An arginine on a strand, with a leucine, a proline and the ends of helices nearby, marks this site on an archaeal ArnR1-like winged helix-turn-helix domain-containing protein. The binder is an antibody Fv. All structures and binding outcomes here are computed, and none comes from an assay.

Target: MDIYSEILEALKRRGPTKITRVSYAVGLPVDRIKRFLTDLSSFGLVRILTGEDTSYSITHRGIEFLEAYWKLAGFLKFIGEKTTLERDSGEL

Starting design: VH: QVQLQQSGPRLVRPSQTLSLTCAISGDSVTSSYAFWNWIRQSPSRGLEWLGYTAYYNKWYNDYAVSVKSRITVNPDTSRNQFTLQLNSVTPEDTALYYCARMDDDDGLDYWGQGTLVTVSS VL: QSALTQPASVSGSPGQSITISCTGTSSDIGRGNFLSWYQQHPDKAPKVLLYYVSKRASGVSSRFSGSKSGNTASLTISGLQAEDQADYHCSSDGGTPKWVFGGGTKLTVL

Computed backbone of the complex, before any changes:
Amino acid sequence: MDIYSEILEALKRRGPTKITRVSYAVGLPVDRIKRFLTDLSSFGLVRILTGEDTSYSITHRGIEFLEAYWKLAGFLKFIGEKTTLERDSGEL
Amino acid sequence: QVQLQQSGPRLVRPSQTLSLTCAISGDSVTSSYAFWNWIRQSPSRGLEWLGYTAYYNKWYNDYAVSVKSRITVNPDTSRNQFTLQLNSVTPEDTALYYCARMDDDDGLDYWGQGTLVTVSS
Amino acid sequence: QSALTQPASVSGSPGQSITISCTGTSSDIGRGNFLSWYQQHPDKAPKVLLYYVSKRASGVSSRFSGSKSGNTASLTISGLQAEDQADYHCSSDGGTPKWVFGGGTKLTVL
Repeated sequence: MDIYSEILEALKRRGPTKITRVSYAVGLPVDRIKRFLTDLSSFGLVRILTGEDTSYSITHRGIEFLEAYWKLAGFLKFIGEKTTLERDSGEL
Repeated sequence: QVQLQQSGPRLVRPSQTLSLTCAISGDSVTSSYAFWNWIRQSPSRGLEWLGYTAYYNKWYNDYAVSVKSRITVNPDTSRNQFTLQLNSVTPEDTALYYCARMDDDDGLDYWGQGTLVTVSS
Repeated sequence: QSALTQPASVSGSPGQSITISCTGTSSDIGRGNFLSWYQQHPDKAPKVLLYYVSKRASGVSSRFSGSKSGNTASLTISGLQAEDQADYHCSSDGGTPKWVFGGGTKLTVL
């Protein structure tokens, strides 16, 4: 859950992004990031832009997911709980 | 309300280039998360996606393998439109051509009116 | 890309429910959720009915519903009306916007 949100936040901030930049932004190896991106694509949260190069782009549904995640994380932080949901690291 | 208005010739000779234009109103060809597509329909092949152009801080294009060597889809931001160029046409390119918008998760939600293009000598 | 398989025709009487199937592979239907249905009346452009497997486009009657199981997607039309007589197309892009269409299904309302 937290890794999905970190990837989506990196894509939201950067626009379409190559996998190596996602790997660097999240701090995970490319092969792990590829698995998460495949999941996110199957969920409809990410589009894979092919052609000359391969880039990954957040969808409208992916942005809605992040907004819901942040609302819940903010609620839990306000009441002093953070154990069941993780926030995006340092993006805000 | 988004509307797509097509224009272009209805008869093209074999070996020439088919060129069609799709004018956009109610949206921008540079809108984030929009993909601007060309699709054709024939009795023998049904609906066939041909390609798109999309803008995300730069232009992205992709095309169906069947036409990749002959097709270009170009945006025109000054006129808020996009074009199809299909080179070296044959009678097998005879079809009803549509432009269509895809929002990134809504499917092909707006379609042009269609242009029947006949390729014949 | 894999072709999506639809029945060539289906028929039903007013007031009945009908289902149109769309079968593909795990890469085009089974794993992904970028799946759409289009209605096309004679001499008109296709019109999106459903997207994301089951979400209705704006203005589409709740008589239209969608689902998928395994590699098969289904469009169900309940309370069949004469105006539902049309061609129906399924489509998937597998996560890249390179659309693949089914062959289409002609629905006849008896």

Numbering is sequential along each chain. Binder residues carry HC (heavy chain) or LC (light chain), while unprefixed residues, such as that arginine, R47, are the target's. Each variant is made from and compared with the incumbent, the best design so far.

## Variant 1

What does LC P97A do in CDR-L3?

Result: It is predicted to be neutral and is not kept. Proline only grazes R47 and I48, and alanine grazes R47, so little seems at stake.

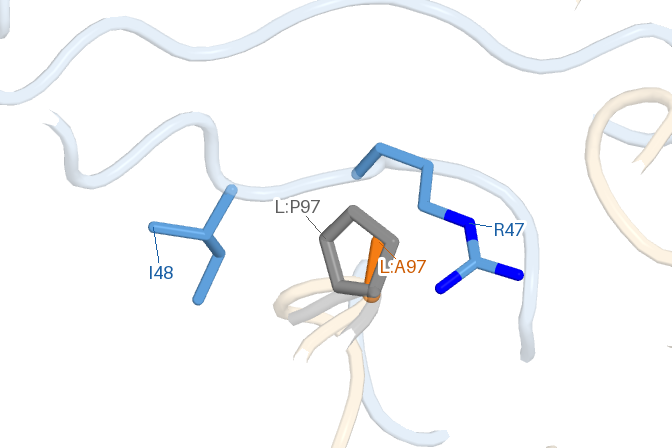
LC P97A beside R47 and I48, with the old side chain gray, the new one orange and target residues blue. Throughout, dashed lines are the polar contacts of just the one model drawn; only those that persist from model to model count as bonds in the text.

## Variant 2

How does HC D105L fare in CDR-H3?

Result: Computed binding goes down, and the incumbent stays. Leucine rests against G44 and R61, which apparently does not repay losing aspartate's salt bridge to R61 in this background.

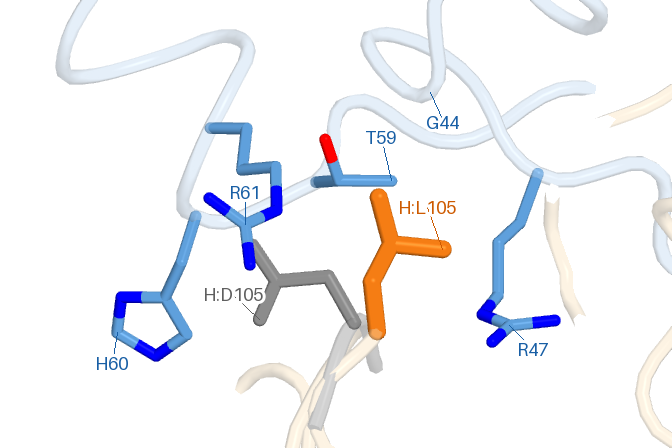
HC D105L with G44, R47 and R61.

## Variant 3

What follows from HC Y33D in CDR-H1 with LC T96S in CDR-L3?

Result: The pair is predicted to impair binding greatly and is dropped. Tyrosine lies against H60 and threonine against I48 in the incumbent. The variant cannot be placed reliably on the target, so its contacts offer no explanation.

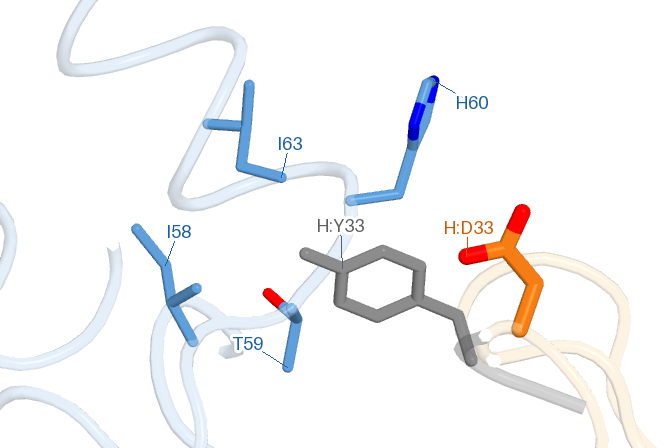
HC Y33D near T59, H60 and I63.

## Variant 4

What happens with HC Y56M in CDR-H2 and HC M102N in CDR-H3?

Result: Computed binding goes up, and both are kept. Methionine preserves tyrosine's packing against P16 and L49, while the shorter HC N102 loosens contact with R47. HC F35 now meets R47, and HC N57 hydrogen-bonds to the backbone of R14 and P16. These gains may outweigh a lost bond from HC D104 to H60.

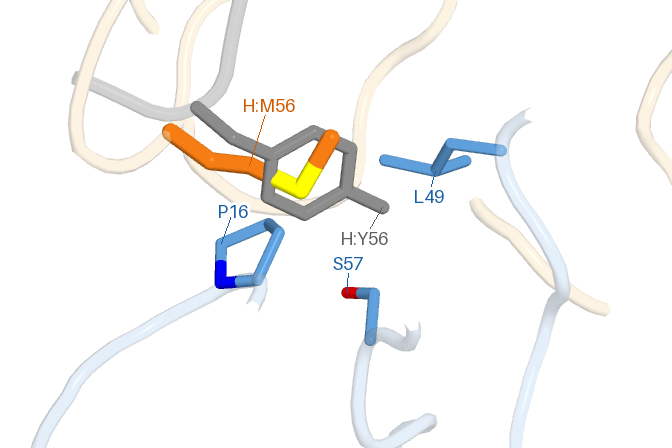
HC Y56M with P16, L49 and S57.

## Variant 5

How do HC N57E in CDR-H2 and LC G95N in CDR-L3 affect binding?

Result: The pair is predicted to be deleterious and is set aside. LC N95 keeps glycine's backbone bond to I48 and adds hydrogen bonds to S41. HC E57, however, loses asparagine's bonds to the R14 and P16 backbone, possibly the larger effect.

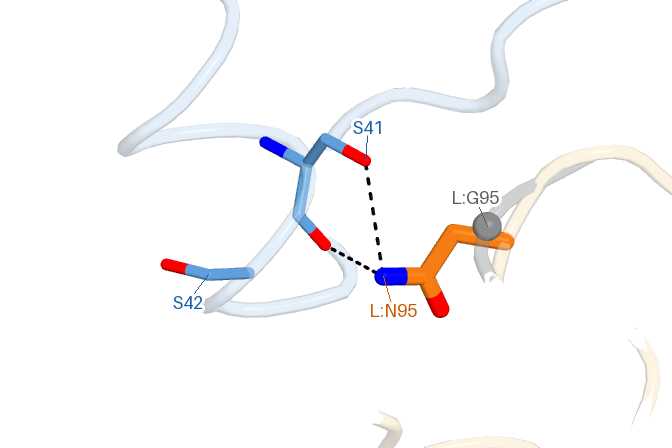
LC G95N beside S41 and S42.

## Variant 6

What if HC D103Y in CDR-H3 accompanies LC P97A?

Result: This is expected to be a stronger binder and becomes the incumbent. Tyrosine, like aspartate, only brushes H60, and alanine gives up the packing proline now makes with R47 and L49. The benefit may be indirect: HC N102 gains a hydrogen bond to R47 and HC D104 to the R61 backbone, although HC N57 loses its backbone bonds.

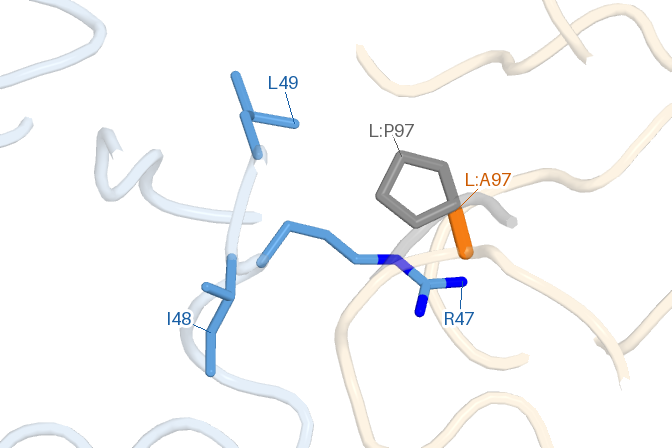
LC P97A with R47, I48 and L49.

## Variant 7

What comes of HC F35D in CDR-H1 with LC F34Q in CDR-L1?

Result: Computed binding goes down sharply, and neither is kept. Both rings lie against R47, with HC F35 also covering L49 and LC F34 covering G44. Aspartate instead forms a salt bridge with R47, and glutamine bonds to the S41 backbone. These polar contacts seem a poor exchange for aromatic packing.

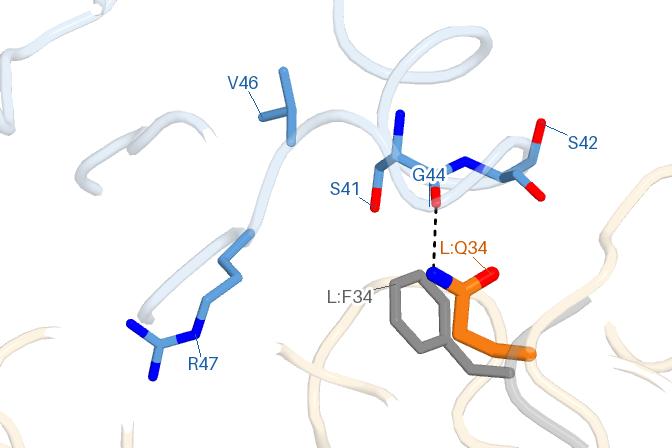
LC F34Q near S41, G44 and R47.

## Variant 8

What does HC D105L do in the present incumbent?

Result: Here it is predicted to improve binding and is carried forward. Leucine again trades the R61 salt bridge for packing against G44 and R61. This time HC M56 regains L49, HC N57 bonds to the R14 backbone and LC R31 bonds to S41, though LC N33 and LC F34 lose contacts. The contrast with variant 2 suggests that the intervening substitutions change how leucine is accommodated.

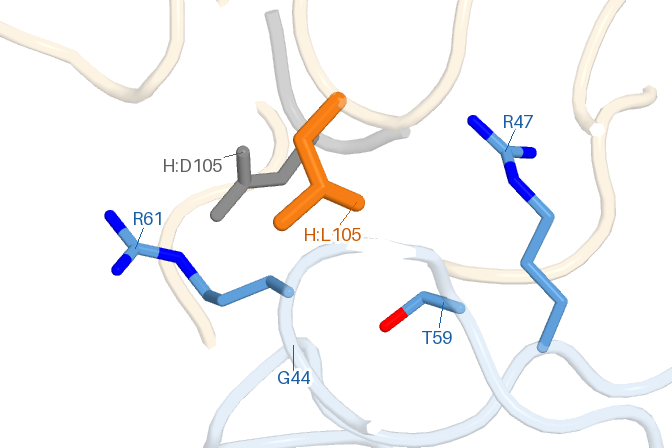
HC D105L beside G44, R47, T59 and R61.

## Variant 9

How does HC F35Y fare with HC Y103D?

Result: This is expected to be a much weaker binder, so the incumbent stands. HC Y35 retains the packing against R47 and L49, while HC D103 loses tyrosine's light touch on H60. Neighboring HC D104 gains a salt bridge to R47 but loses backbone-mediated bonds with R47 and R61, suggesting an unfavorable loop shift.

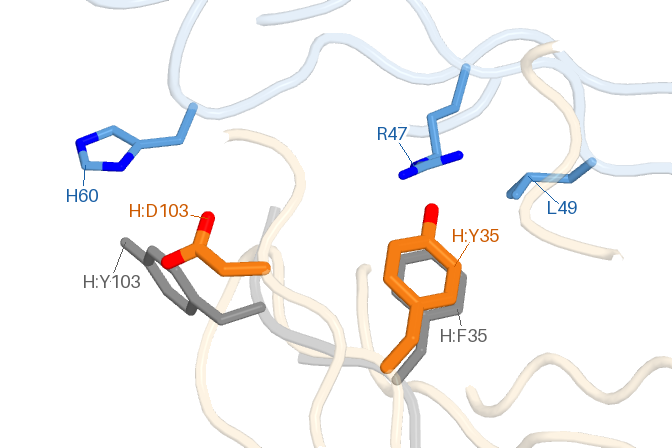
HC F35Y and HC Y103D with R47, L49 and H60.

## Variant 10

What about HC Y103D with LC R31H in CDR-L1?

Result: The pair is predicted to be strongly deleterious and is dropped. Histidine keeps a hydrogen bond to S41 but lacks arginine's bonds to S42. HC D103 again makes no lasting contact, and HC D104 again loses the R61 backbone. The recurrence casts suspicion on HC Y103D without isolating it.

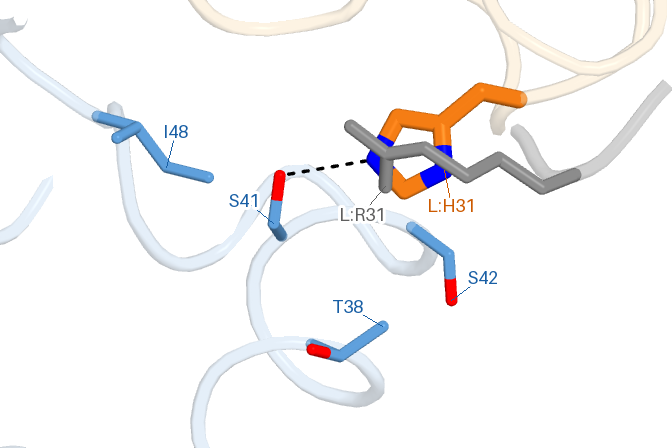
LC R31H near T38, S41 and S42.

## Variant 11

What is the effect of HC N102P with LC R31G?

Result: Computed binding goes far down, leaving the incumbent unchanged. Proline loses asparagine's hydrogen bond to R47, and glycine loses arginine's bonds to S41 and S42. Proline's rigidity and glycine's flexibility may also disturb their loops.

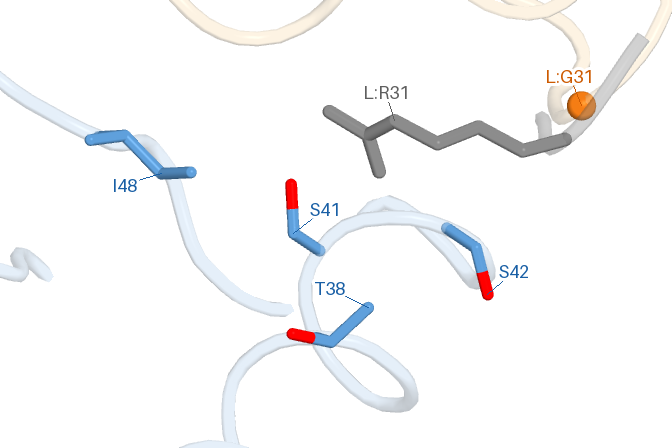
LC R31G with S41, S42 and I48.

## Variant 12

How do HC N102S and HC D104N, both in CDR-H3, perform?

Result: They are predicted to impair binding and are not kept. Serine seems too short to maintain the bond to R47. HC N104 preserves the backbone-mediated bonds with R47 and H60 but loses that with R61, perhaps because a neutral amide suits the start of this helix less well than a carboxylate.

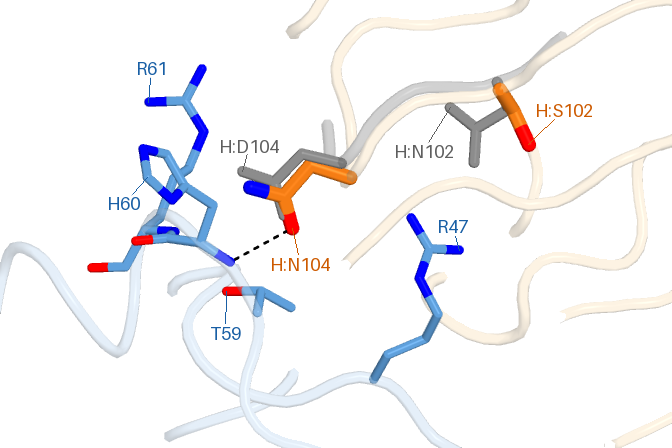
HC D104N and HC N102S beside R47, H60 and R61.

## Variant 13

What happens when HC N102E joins LC K98Y in CDR-L3?

Result: A far weaker binder is expected, and both are discarded. Glutamate turns the hydrogen bond with R47 into a salt bridge, and tyrosine loses lysine's faint contact with T50. LC D93 already pairs with R47, so another acid may crowd negative charge there, though either substitution could be responsible.

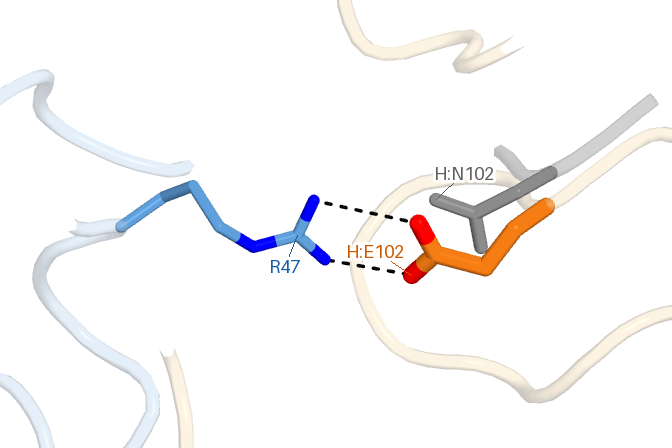
HC N102E beside R47.

## Variant 14

What does LC Y52V do in CDR-L2?

Result: Computed binding is about unchanged, and tyrosine stays. Valine loses both the hydrogen bond to the F43 backbone and the packing against R61, so these contacts appear dispensable here.

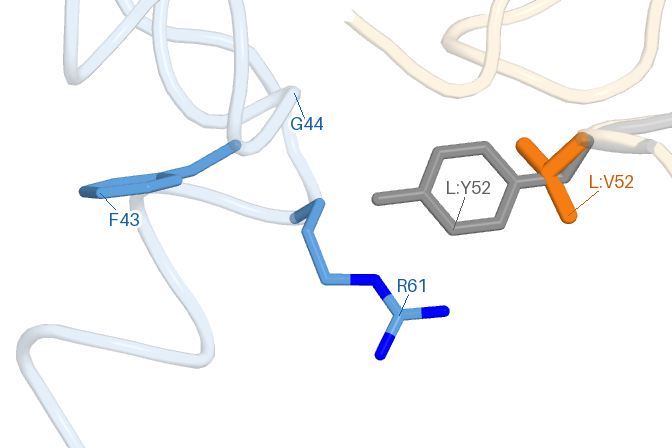
LC Y52V with F43, G44 and R61.

## Variant 15

What follows from HC Y52F in CDR-H2 with HC D104Y?

Result: Computed binding goes down, and the incumbent remains. Phenylalanine loses only a glancing contact with L49. HC Y104 still lies against H60 but forfeits aspartate's hydrogen bonds with R47, H60 and R61, the likelier cost.

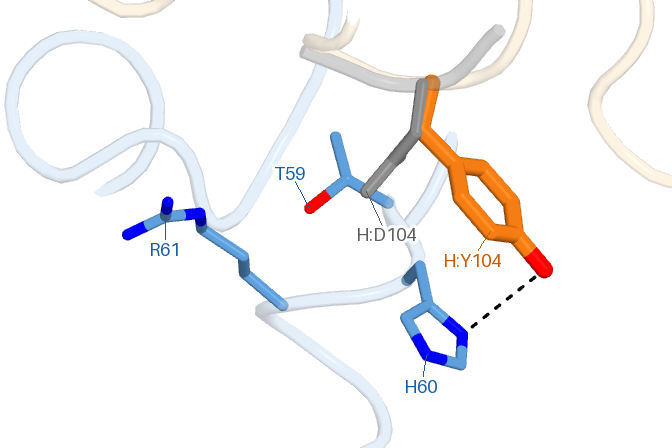
HC D104Y near T59, H60 and R61.

## The final design and its interface

The best design is variant 8, carrying HC Y56M, HC M102N, HC D103Y, HC D105L and LC P97A. It is predicted to bind far better than the start, with a confidently modelled interface.

Final design: VH: QVQLQQSGPRLVRPSQTLSLTCAISGDSVTSSYAFWNWIRQSPSRGLEWLGYTAYMNKWYNDYAVSVKSRITVNPDTSRNQFTLQLNSVTPEDTALYYCARNYDLDGLDYWGQGTLVTVSS VL: QSALTQPASVSGSPGQSITISCTGTSSDIGRGNFLSWYQQHPDKAPKVLLYYVSKRASGVSSRFSGSKSGNTASLTISGLQAEDQADYHCSSDGGTAKWVFGGGTKLTVL

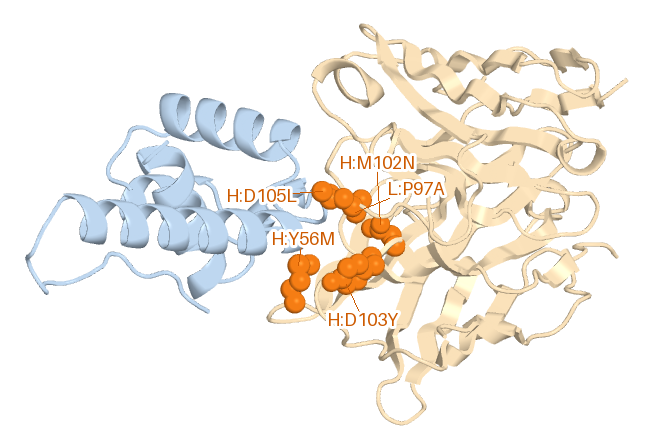
The final complex, with the target pale blue, the binder pale orange and side chains that differ from the start as orange spheres.

The predictions favor surrounding R47 with mixed chemistry: an aromatic ring at HC F35, a neutral amide at HC N102 and an acid at LC D93. They favor hydrophobic cover for P16 and L49 from HC M56 and HC Y60, and for T59 and H60 from HC Y33.

Near H60 and R61, the preferred CDR-H3 combines HC Y103, which may act through loop shape, the hydrogen-bonding HC D104, and nonpolar HC L105, which helps only in the later background. At S41 and S42, the long hydrogen-bond donor LC R31 is favored, while LC Y52 tolerates valine.

The predictions disfavor polar replacements for the interface rings of CDR-H1 and CDR-L1, acids at HC positions 57, 102 and 103, and changes that break the backbone-mediated bonds of HC D104. These cautions come from paired substitutions, so individual blame is uncertain. A new salt bridge to R47 is not enough to make a variant favorable when the surrounding packing or hydrogen bonds are lost.